Scientist: The target is the GVQW3-like protein from Ecdysozoa: MDKIEHRAVIKYLNLKGLTPKAIHEDMSATLGESAPSYATVKNWVAEFKRGRETIQDEARSGRPSTAPLINSKKKL

The starting antibody Fv, numbered sequentially along each chain, is: VH: DVQLQESGPSLVKPSQTLSLTCSVTGDSISTDIWSWIRKFPGNRLEYMGYVLGSNVPFYNPSLKSRISITRDTSKNQYYLDLNSVTTEDTATYYCANEDMEYWGQGTLVTVSA VL: DIVLTQSPATLSVTPGNSVSLSCRASQSVGSFLHWYQQKSHESPRLLIKAASERASGIPSRFSGSGSGTDFTLSINSVETEDFGMYFCQQSFSDNHTFGGGTKLEIK

A model of the two together, with the target as the first chain:
Amino acid sequence: MDKIEHRAVIKYLNLKGLTPKAIHEDMSATLGESAPSYATVKNWVAEFKRGRETIQDEARSGRPSTAPLINSKKKL
Amino acid sequence: DVQLQESGPSLVKPSQTLSLTCSVTGDSISTDIWSWIRKFPGNRLEYMGYVLGSNVPFYNPSLKSRISITRDTSKNQYYLDLNSVTTEDTATYYCANEDMEYWGQGTLVTVSA
Amino acid sequence: DIVLTQSPATLSVTPGNSVSLSCRASQSVGSFLHWYQQKSHESPRLLIKAASERASGIPSRFSGSGSGTDFTLSINSVETEDFGMYFCQQSFSDNHTFGGGTKLEIK
């Protein structure tokens, strides 16, 4: 599982209200040594609680995302 | 040997803001999760919330509009602000580390006219 | 909220006897259930973390078991220093909750 997929799982479990430690334990039990570190989990939980909505590495953005989701716009 | 110590007023009037400080020694607050808990008369414990070392909080929904938990890594301290207090906020307030292995001694705050 | 129901509310025991304290969660908390002791005028003391792991410095007469929704704290051969309040607490959800407590008192 690559880093983007890790972030998606962390985002989902944070939305369910799991603690960072519960998220890390769940991912470690399933992924073993390929699971993200606890520090990585805590960092991404902080980003998502701060309002980040995206899981991609954003080129030179640097700011928390408070913009509407790109996918919320229907194709016209 | 992590040590936590609460400080602040022991008496607060209704409608005021209760403000407490937790001073941490023996560990840096920049890398962990730091909690506030209170104990009401009658032995009921309530988890109030936490702050991540990155200064991102979680708050108990029952307190959501009244509570703020922040930190200052340069002082190795974190803080509780509880707005618009009533007599129902009278409790002993504790700070604790992430695993709640280390607790402060607790400080009794009485809300009284 | 995840409700933790502790039973019994009060447990009277003669020193030297063994006891079990119950904590039941309203939904699964996995192994994220912790036990604390609190004596009068003291801060809570962590006894058991993650359902079954004794905290540093805790005597082996304390043990924890269970997972999911049903948890037990066992005290083998209760000593006079063990009397006080016992609380369970879950850290599965960010909105941590505590049980109502069990008072352990001398019979």
């Amino acid at each position: 599982m690559d880093k983007i997929e890790h972030r998606a799982v962390i985002k989902y479990l944070n939305l369910k209200g799991l603690t960072p430690k519960a998220i890390h334990e769940d991912m470690s039990a399933t992924l073993g040594e390929s699971a993200p570190s606890y520090a990585t989990v805590k960092n991404w939980v902080a980003e998502f609680k701060r309002g980040r909505e995206t899981i991609q590495d954003e080129a030179r953005s640097g700011r928390p995302s408070t913009a509407p989701l790109i996918n919320s716009k229907k194709k016209l | 040997d992590v040590q936590l110590q609460e400080s602040g007023p022991s008496l607060v009037k209704p409608s005021q803001t209760l403000s407490l400080t937790c001073s941490v020694t023996g560990d840096s607050i920049s890398t962990d999760i730091w909690s506030w808990i209170r104990k009401f008369p009658g032995n009921r414990l309530e988890y109030m919330g936490y702050v991540l070392g990155s200064n991102v909080p979680f708050y108990n929904p029952s307190l959501k509009s009244r509570i703020s938990i922040t930190r200052d890594t340069s002082k190795n301290q974190y803080y509780l602000d509880l707005n618009s207090v009533t007599t129902e906020d009278t409790a002993t307030y504790y700070c604790a580390n992430e695993d709640m292995e280390y607790w402060g001694q607790g400080t009794l705050v009485t809300v009284s006219a | 909220d995840i409700v933790l129901t502790q039973s019994p509310a009060t447990l009277s025991v003669t020193p030297g006897n063994s006891v079990s304290l119950s904590c039941r969660a309203s939904q699964s908390v996995g192994s994220f259930l912790h036990w604390y002791q609190q004596k009068s005028h003291e801060s809570p003391r962590l006894l058991i973390k993650a359902a079954s792991e004794r905290a540093s410095g805790i005597p082996s007469r304390f043990s924890g078991s269970g997972s999911g929704t049903d948890f037990t704290l066992s005290i083998n051969s209760v000593e006079t220093e063990d009397f006080g309040m016992y609380f369970c607490q879950q850290s599965f959800s960010d909105n941590h909750t505590f049980g109502g407590g069990t008072k352990l008192e001398i019979k």

Colleague: The structures and every change in binding are predictions, not measurements.

Scientist: What does heavy T31K, in CDR-H1, do?

Colleague: It is predicted to be very harmful. The threonine has a backbone hydrogen bond with target K42, and the mutant cannot be placed reliably. A new positive charge near that lysine may be repelled.

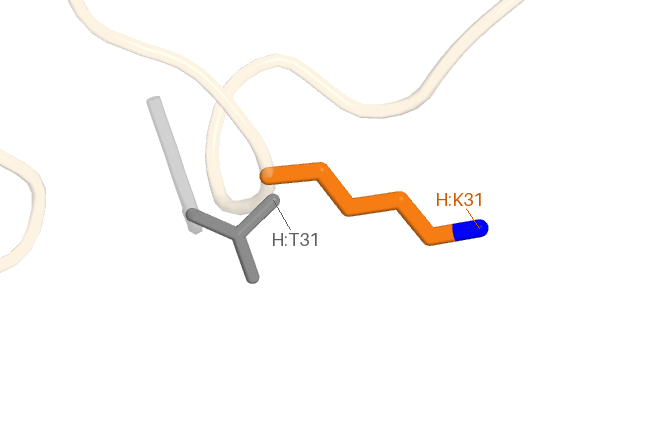
Heavy T31K on the earlier pose, with the old side chain gray and the new orange; target residues, blue in close-ups, are too distant to appear. Each close-up shows one of several predicted models, with close polar atoms joined by dashes; the text goes by what most predictions agree on, which may be fewer bonds.

Scientist: And heavy S54V with heavy V56Y, in CDR-H2?

Colleague: The pair is predicted to be strongly harmful. Heavy S54 has a backbone hydrogen bond with target R50, while heavy V56 rests against target A46 and K49. The larger replacements may crowd this helix, though the mutant's position is uncertain.

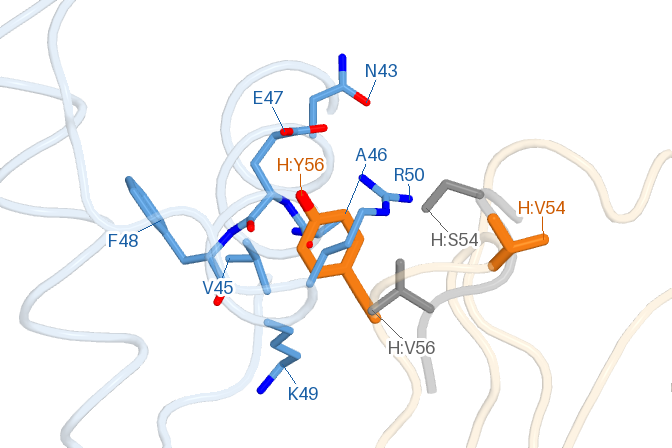
Heavy S54V and V56Y on the earlier pose, near target A46, K49 and R50.

Scientist: What about light F32D in CDR-L1 with light D94E in CDR-L3?

Colleague: Very harmful, the prediction says. Light F32 lies against target K21, A22 and E25. Light D94 hydrogen-bonds to target G17, backbone to backbone, touches T19 and forms a salt bridge with K49. Without a dependable mutant structure, I cannot separate losing the ring from lengthening the acid.

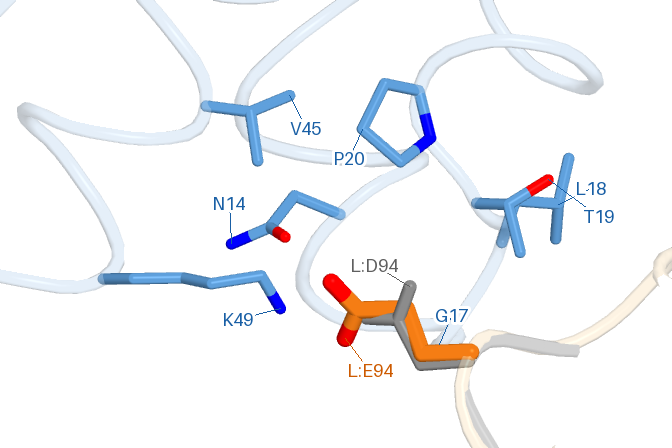
Light D94E on the earlier pose, near target G17, T19 and K49.

Scientist: Suppose heavy V56Q accompanies light D94S?

Colleague: That is also predicted to be highly harmful. A polar group replaces the valine against target A46 and K49, and serine lacks the charge that pairs with K49. Either could matter, but no clear binding arrangement emerges.

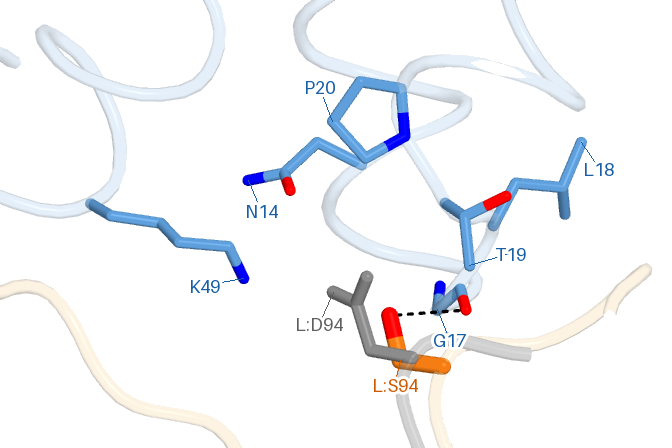
Light D94S with target G17, T19 and K49.

Scientist: How do heavy Y50R and L52Y fare in CDR-H2?

Colleague: They are predicted to be very harmful. Heavy Y50 only grazes target P20 and K49, and heavy L52 sits on target A46. The new contacts are unresolved; arginine near a lysine, or a bulky ring against the helix, might be responsible.

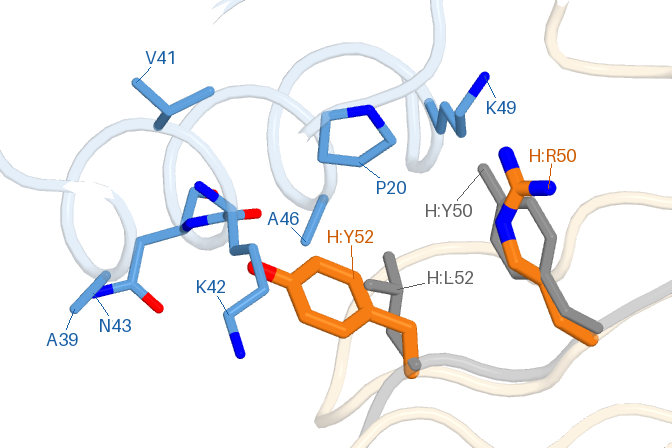
Heavy Y50R and L52Y on the earlier pose, near target P20, A46 and K49.

Scientist: And heavy V56W alone?

Colleague: It is predicted to be severely harmful, leaving no trustworthy pose. Tryptophan is hydrophobic like valine, so I suspect it is simply too large for the space beside target A46 and K49.

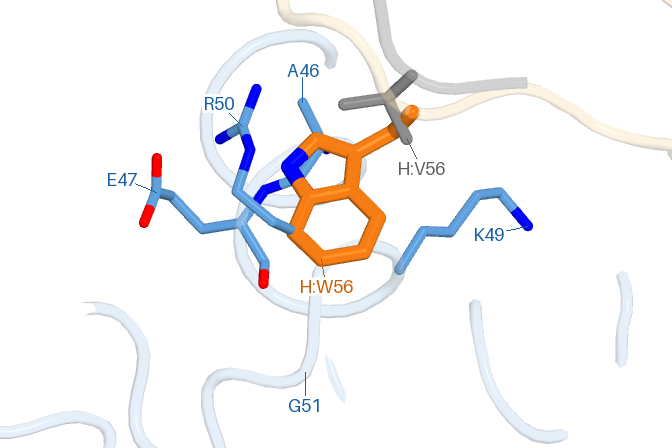
Heavy V56W on the earlier pose, near target A46, K49 and R50.

Scientist: What happens with light F32E by itself?

Colleague: A strongly harmful effect is predicted, and the antibody's placement becomes unclear. Glutamate could in principle pair with target K21, but it probably covers target A22 poorly and may repel E25.

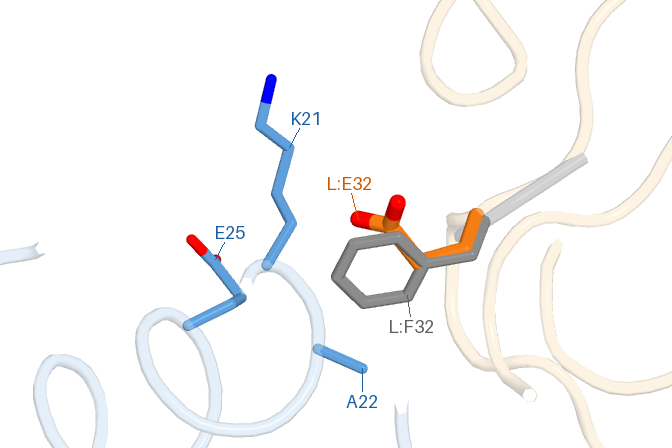
Light F32E on the earlier pose, near target K21, A22 and E25.

Scientist: What of heavy D99G in CDR-H3 with light S91G in CDR-L3?

Colleague: Together they are predicted to be very harmful. Heavy D99 forms a salt bridge with target K21, and light S91 a backbone hydrogen bond with target T19. The glycines remove that charge and may loosen both loops, though there is no reliable structure to check.

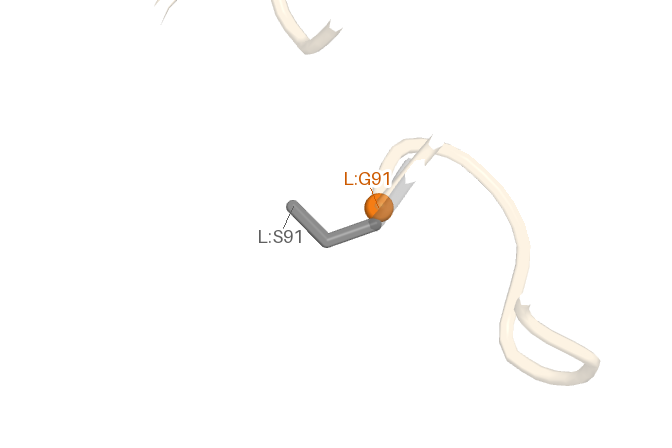
Light S91G on the earlier pose, with no target residue near enough to draw.

Scientist: And light S93P with light H96Y, both in CDR-L3?

Colleague: This mutant is predicted to be highly harmful. Both original residues brush target T19, and the serine also brushes G17. Such faint contacts explain little, and the new ones are uncertain, but proline might distort the loop.

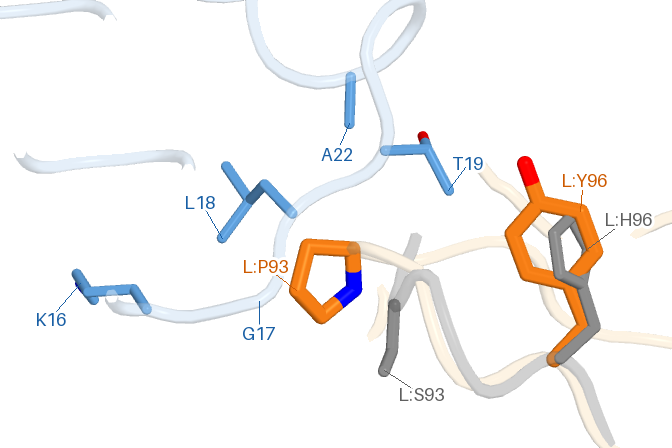
Light S93P and H96Y on the earlier pose, near target G17, L18 and T19.

Scientist: How about heavy D32N, in CDR-H1, with light S93N?

Colleague: That is predicted to be harmful, so the starting antibody remains the best design so far. Heavy N32 turns a glancing contact with target K42 into a hydrogen bond, but heavy T31 loses its own bond there. Light N93 still only skims the target loop, now including L18. Removing a negative charge near the lysine may outweigh the new bond.

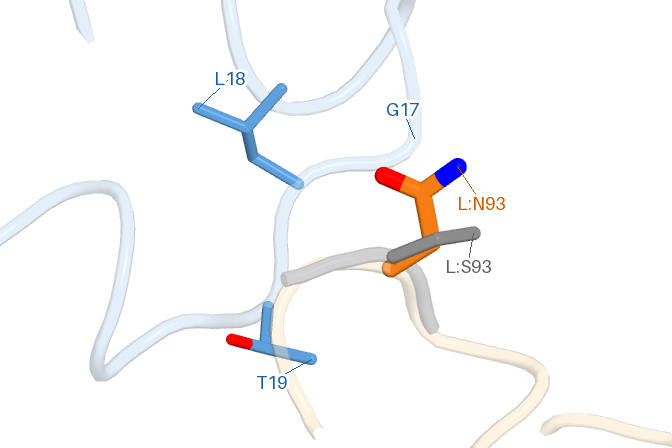
Light S93N with target G17, L18 and T19.

Scientist: What does light F32L do?

Colleague: It is predicted to be very helpful, giving a new best design so far. Leucine keeps the packing against target K21 and A22 but drops E25. Elsewhere, heavy E98 gains a salt bridge with target K42, while the heavy T31 bond to K42 and the heavy D99 bridge to K21 disappear. A compact hydrophobic side chain seems to suit the alanine and the lysine's hydrocarbon stem better than a ring or an acid.

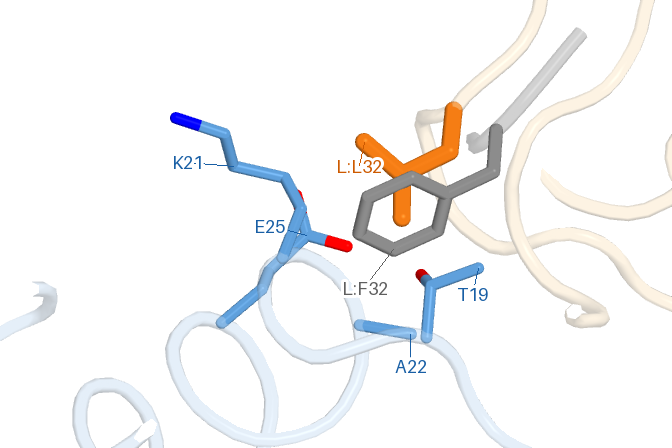
Light F32L with target T19, K21, A22 and E25.

Scientist: From there, what about light L32F with light D94Q?

Colleague: The combination is predicted to be very harmful. Phenylalanine touches target E25 again, and the pose shifts. Glutamine keeps the backbone bond to target G17 and packs along G17, L18 and T19, but the salt bridge with K49 becomes a hydrogen bond. Undoing the leucine probably costs something, and losing the charge may add to it.

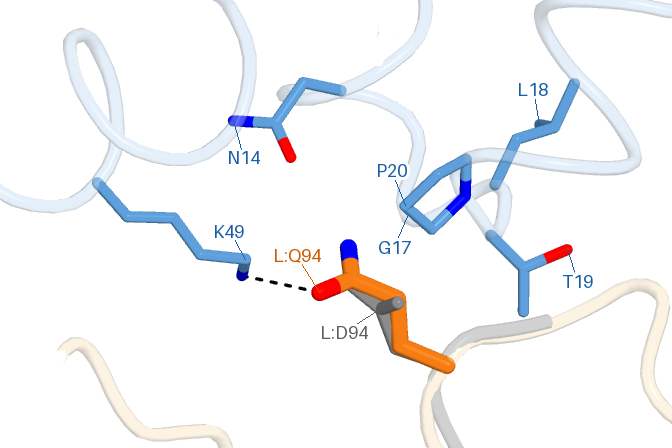
Light D94Q with target G17, L18, T19 and K49.

Scientist: And heavy G53D in CDR-H2 with light F92Y in CDR-L3?

Colleague: These are predicted to be helpful, and both join light L32 in the best design so far. Heavy position 53 has no stable target contact before or after. Tyrosine keeps phenylalanine's packing against target L18 and A22 and its backbone-to-backbone bond with T19, though a second bond to T19 drops out. Heavy I33 also leaves target P20, and heavy E98 loses its bridge to target K42. The contacts do not explain this gain.

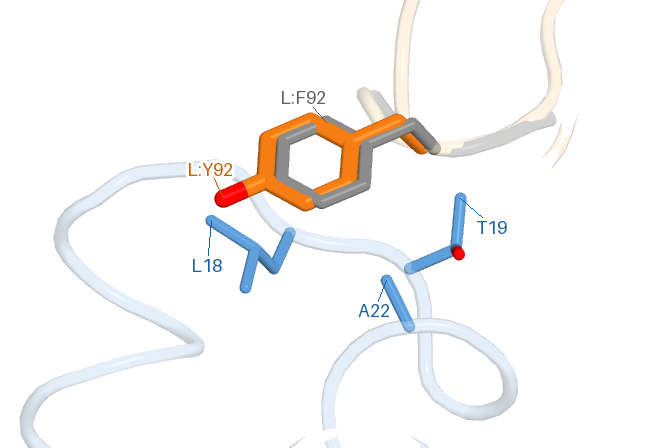
Light F92Y with target L18, T19 and A22.

Scientist: What comes of heavy I33W, in CDR-H1, with light S93L?

Colleague: A helpful effect is predicted, and both are carried forward. Where isoleucine leaned on target K42, tryptophan spreads over P20, V45 and K49. Light L93 packs against target L18, whereas serine hardly reached that loop. Heavy D53 and E98 gain salt bridges with target R50 and K42 respectively, and light S31 gains a backbone hydrogen bond with target E25. Meanwhile heavy V56 loses target A46, and heavy E98 loses target Y38. More buried hydrophobic surface is a plausible reason, though neither mutation can take sole credit.

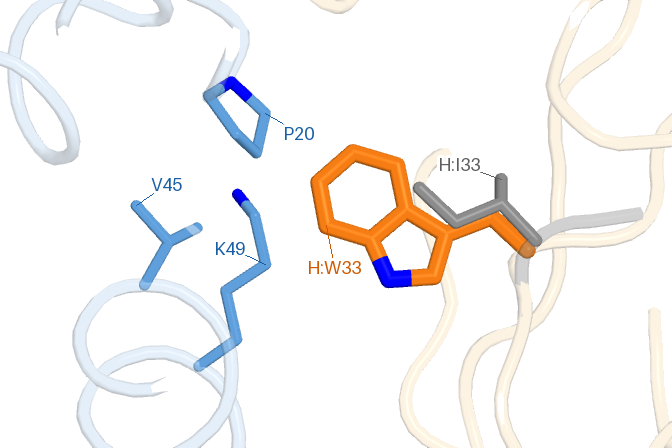
Heavy I33W with target P20, V45 and K49, the old binder overlaid on the new pose.

Scientist: How does heavy D53P with light D94G compare?

Colleague: It is predicted to be strongly harmful. Their respective salt bridges with target R50 and K49 vanish, although glycine keeps the backbone bond to G17. Heavy W33 also loses target K49, while heavy E98 regains a hydrogen bond to target Y38. This suggests that at least one of the two acids matters.

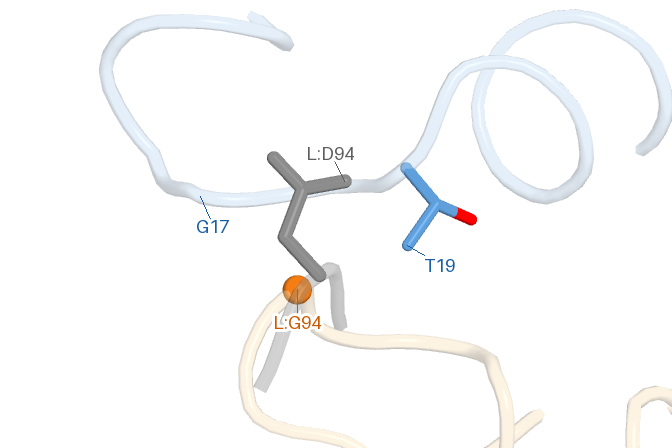
Light D94G with target G17 and T19, the old binder overlaid on the new pose.

Scientist: And heavy T31G?

Colleague: It is predicted to be harmless but no improvement, so threonine stays. Neither residue holds a steady target contact in this design. Heavy E98 gains the bond to target Y38, while heavy W33 loses target K49 and heavy D53 its bridge to target R50, with little net effect.

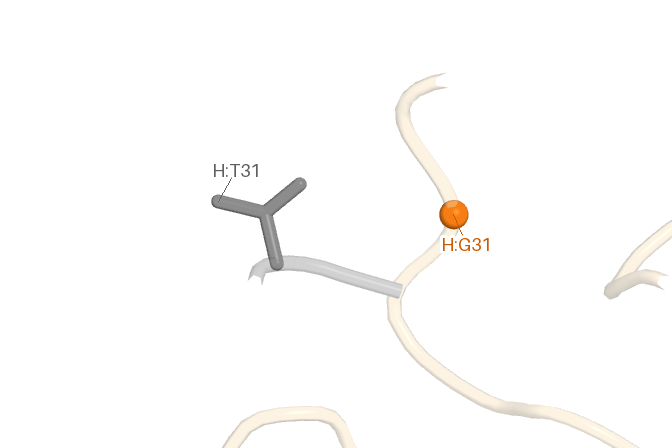
Heavy T31G, the old binder overlaid on the new pose, with no target residue near enough to draw.

Scientist: What about light S91A with light Y92S?

Colleague: They are predicted to be very harmful. Each keeps a backbone bond to target T19, but the ring's packing against L18 and A22 goes, along with a further bond to T19. Heavy W33 loses target K49, and heavy D53 and E98 lose their salt bridges, though the latter bonds to target Y38. The missing ring is the likeliest cause, but it is not isolated here.

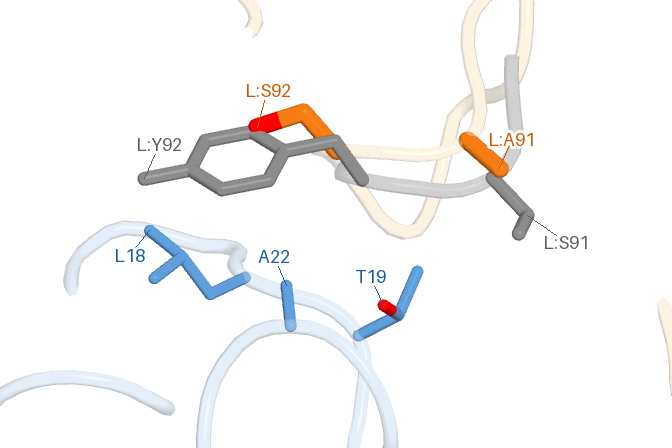
Light S91A and Y92S with target L18, T19 and A22.

Scientist: Which design is best overall?

Colleague: The one carrying heavy I33W and G53D with light F32L, F92Y and S93L. It is predicted to be far better than the start, with a confidently modelled interface: VH: DVQLQESGPSLVKPSQTLSLTCSVTGDSISTDWWSWIRKFPGNRLEYMGYVLDSNVPFYNPSLKSRISITRDTSKNQYYLDLNSVTTEDTATYYCANEDMEYWGQGTLVTVSA VL: DIVLTQSPATLSVTPGNSVSLSCRASQSVGSLLHWYQQKSHESPRLLIKAASERASGIPSRFSGSGSGTDFTLSINSVETEDFGMYFCQQSYLDNHTFGGGTKLEIK

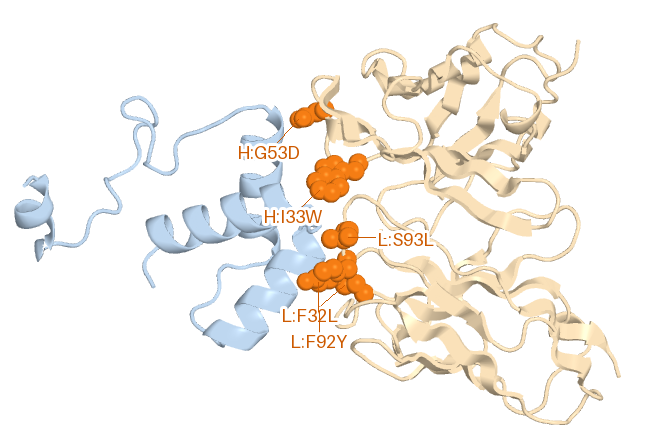
The final complex, with the target pale blue, the binder pale orange and the mutated side chains as orange spheres.

Scientist: So what does this target want from a binder?

Colleague: The predictions favor hydrophobic packing supported by acids. On the light chain, that means leucine at 32 against target K21 and A22, an aromatic ring at 92 over L18 and A22, and leucine at 93 beside L18. On the heavy chain, W33 covers target P20, V45 and K49, while the modestly sized heavy L52 and V56 line the target helix at A46, K49 and R50.

The acids meet the target's positive charges: heavy D32 and E98 pair with K42, heavy D99 with K21, heavy D53 with R50, and light D94 with K49. Backbone bonds from light 91, 92 and 94 hold the target loop at G17 and T19, and light S31 bonds to target E25.

The predictions disfavor an acid at light 32, lysine at heavy 31 and a large ring at heavy 56. They also favor keeping light D94, since every mutant replacing it fares far worse, although each carries a second mutation.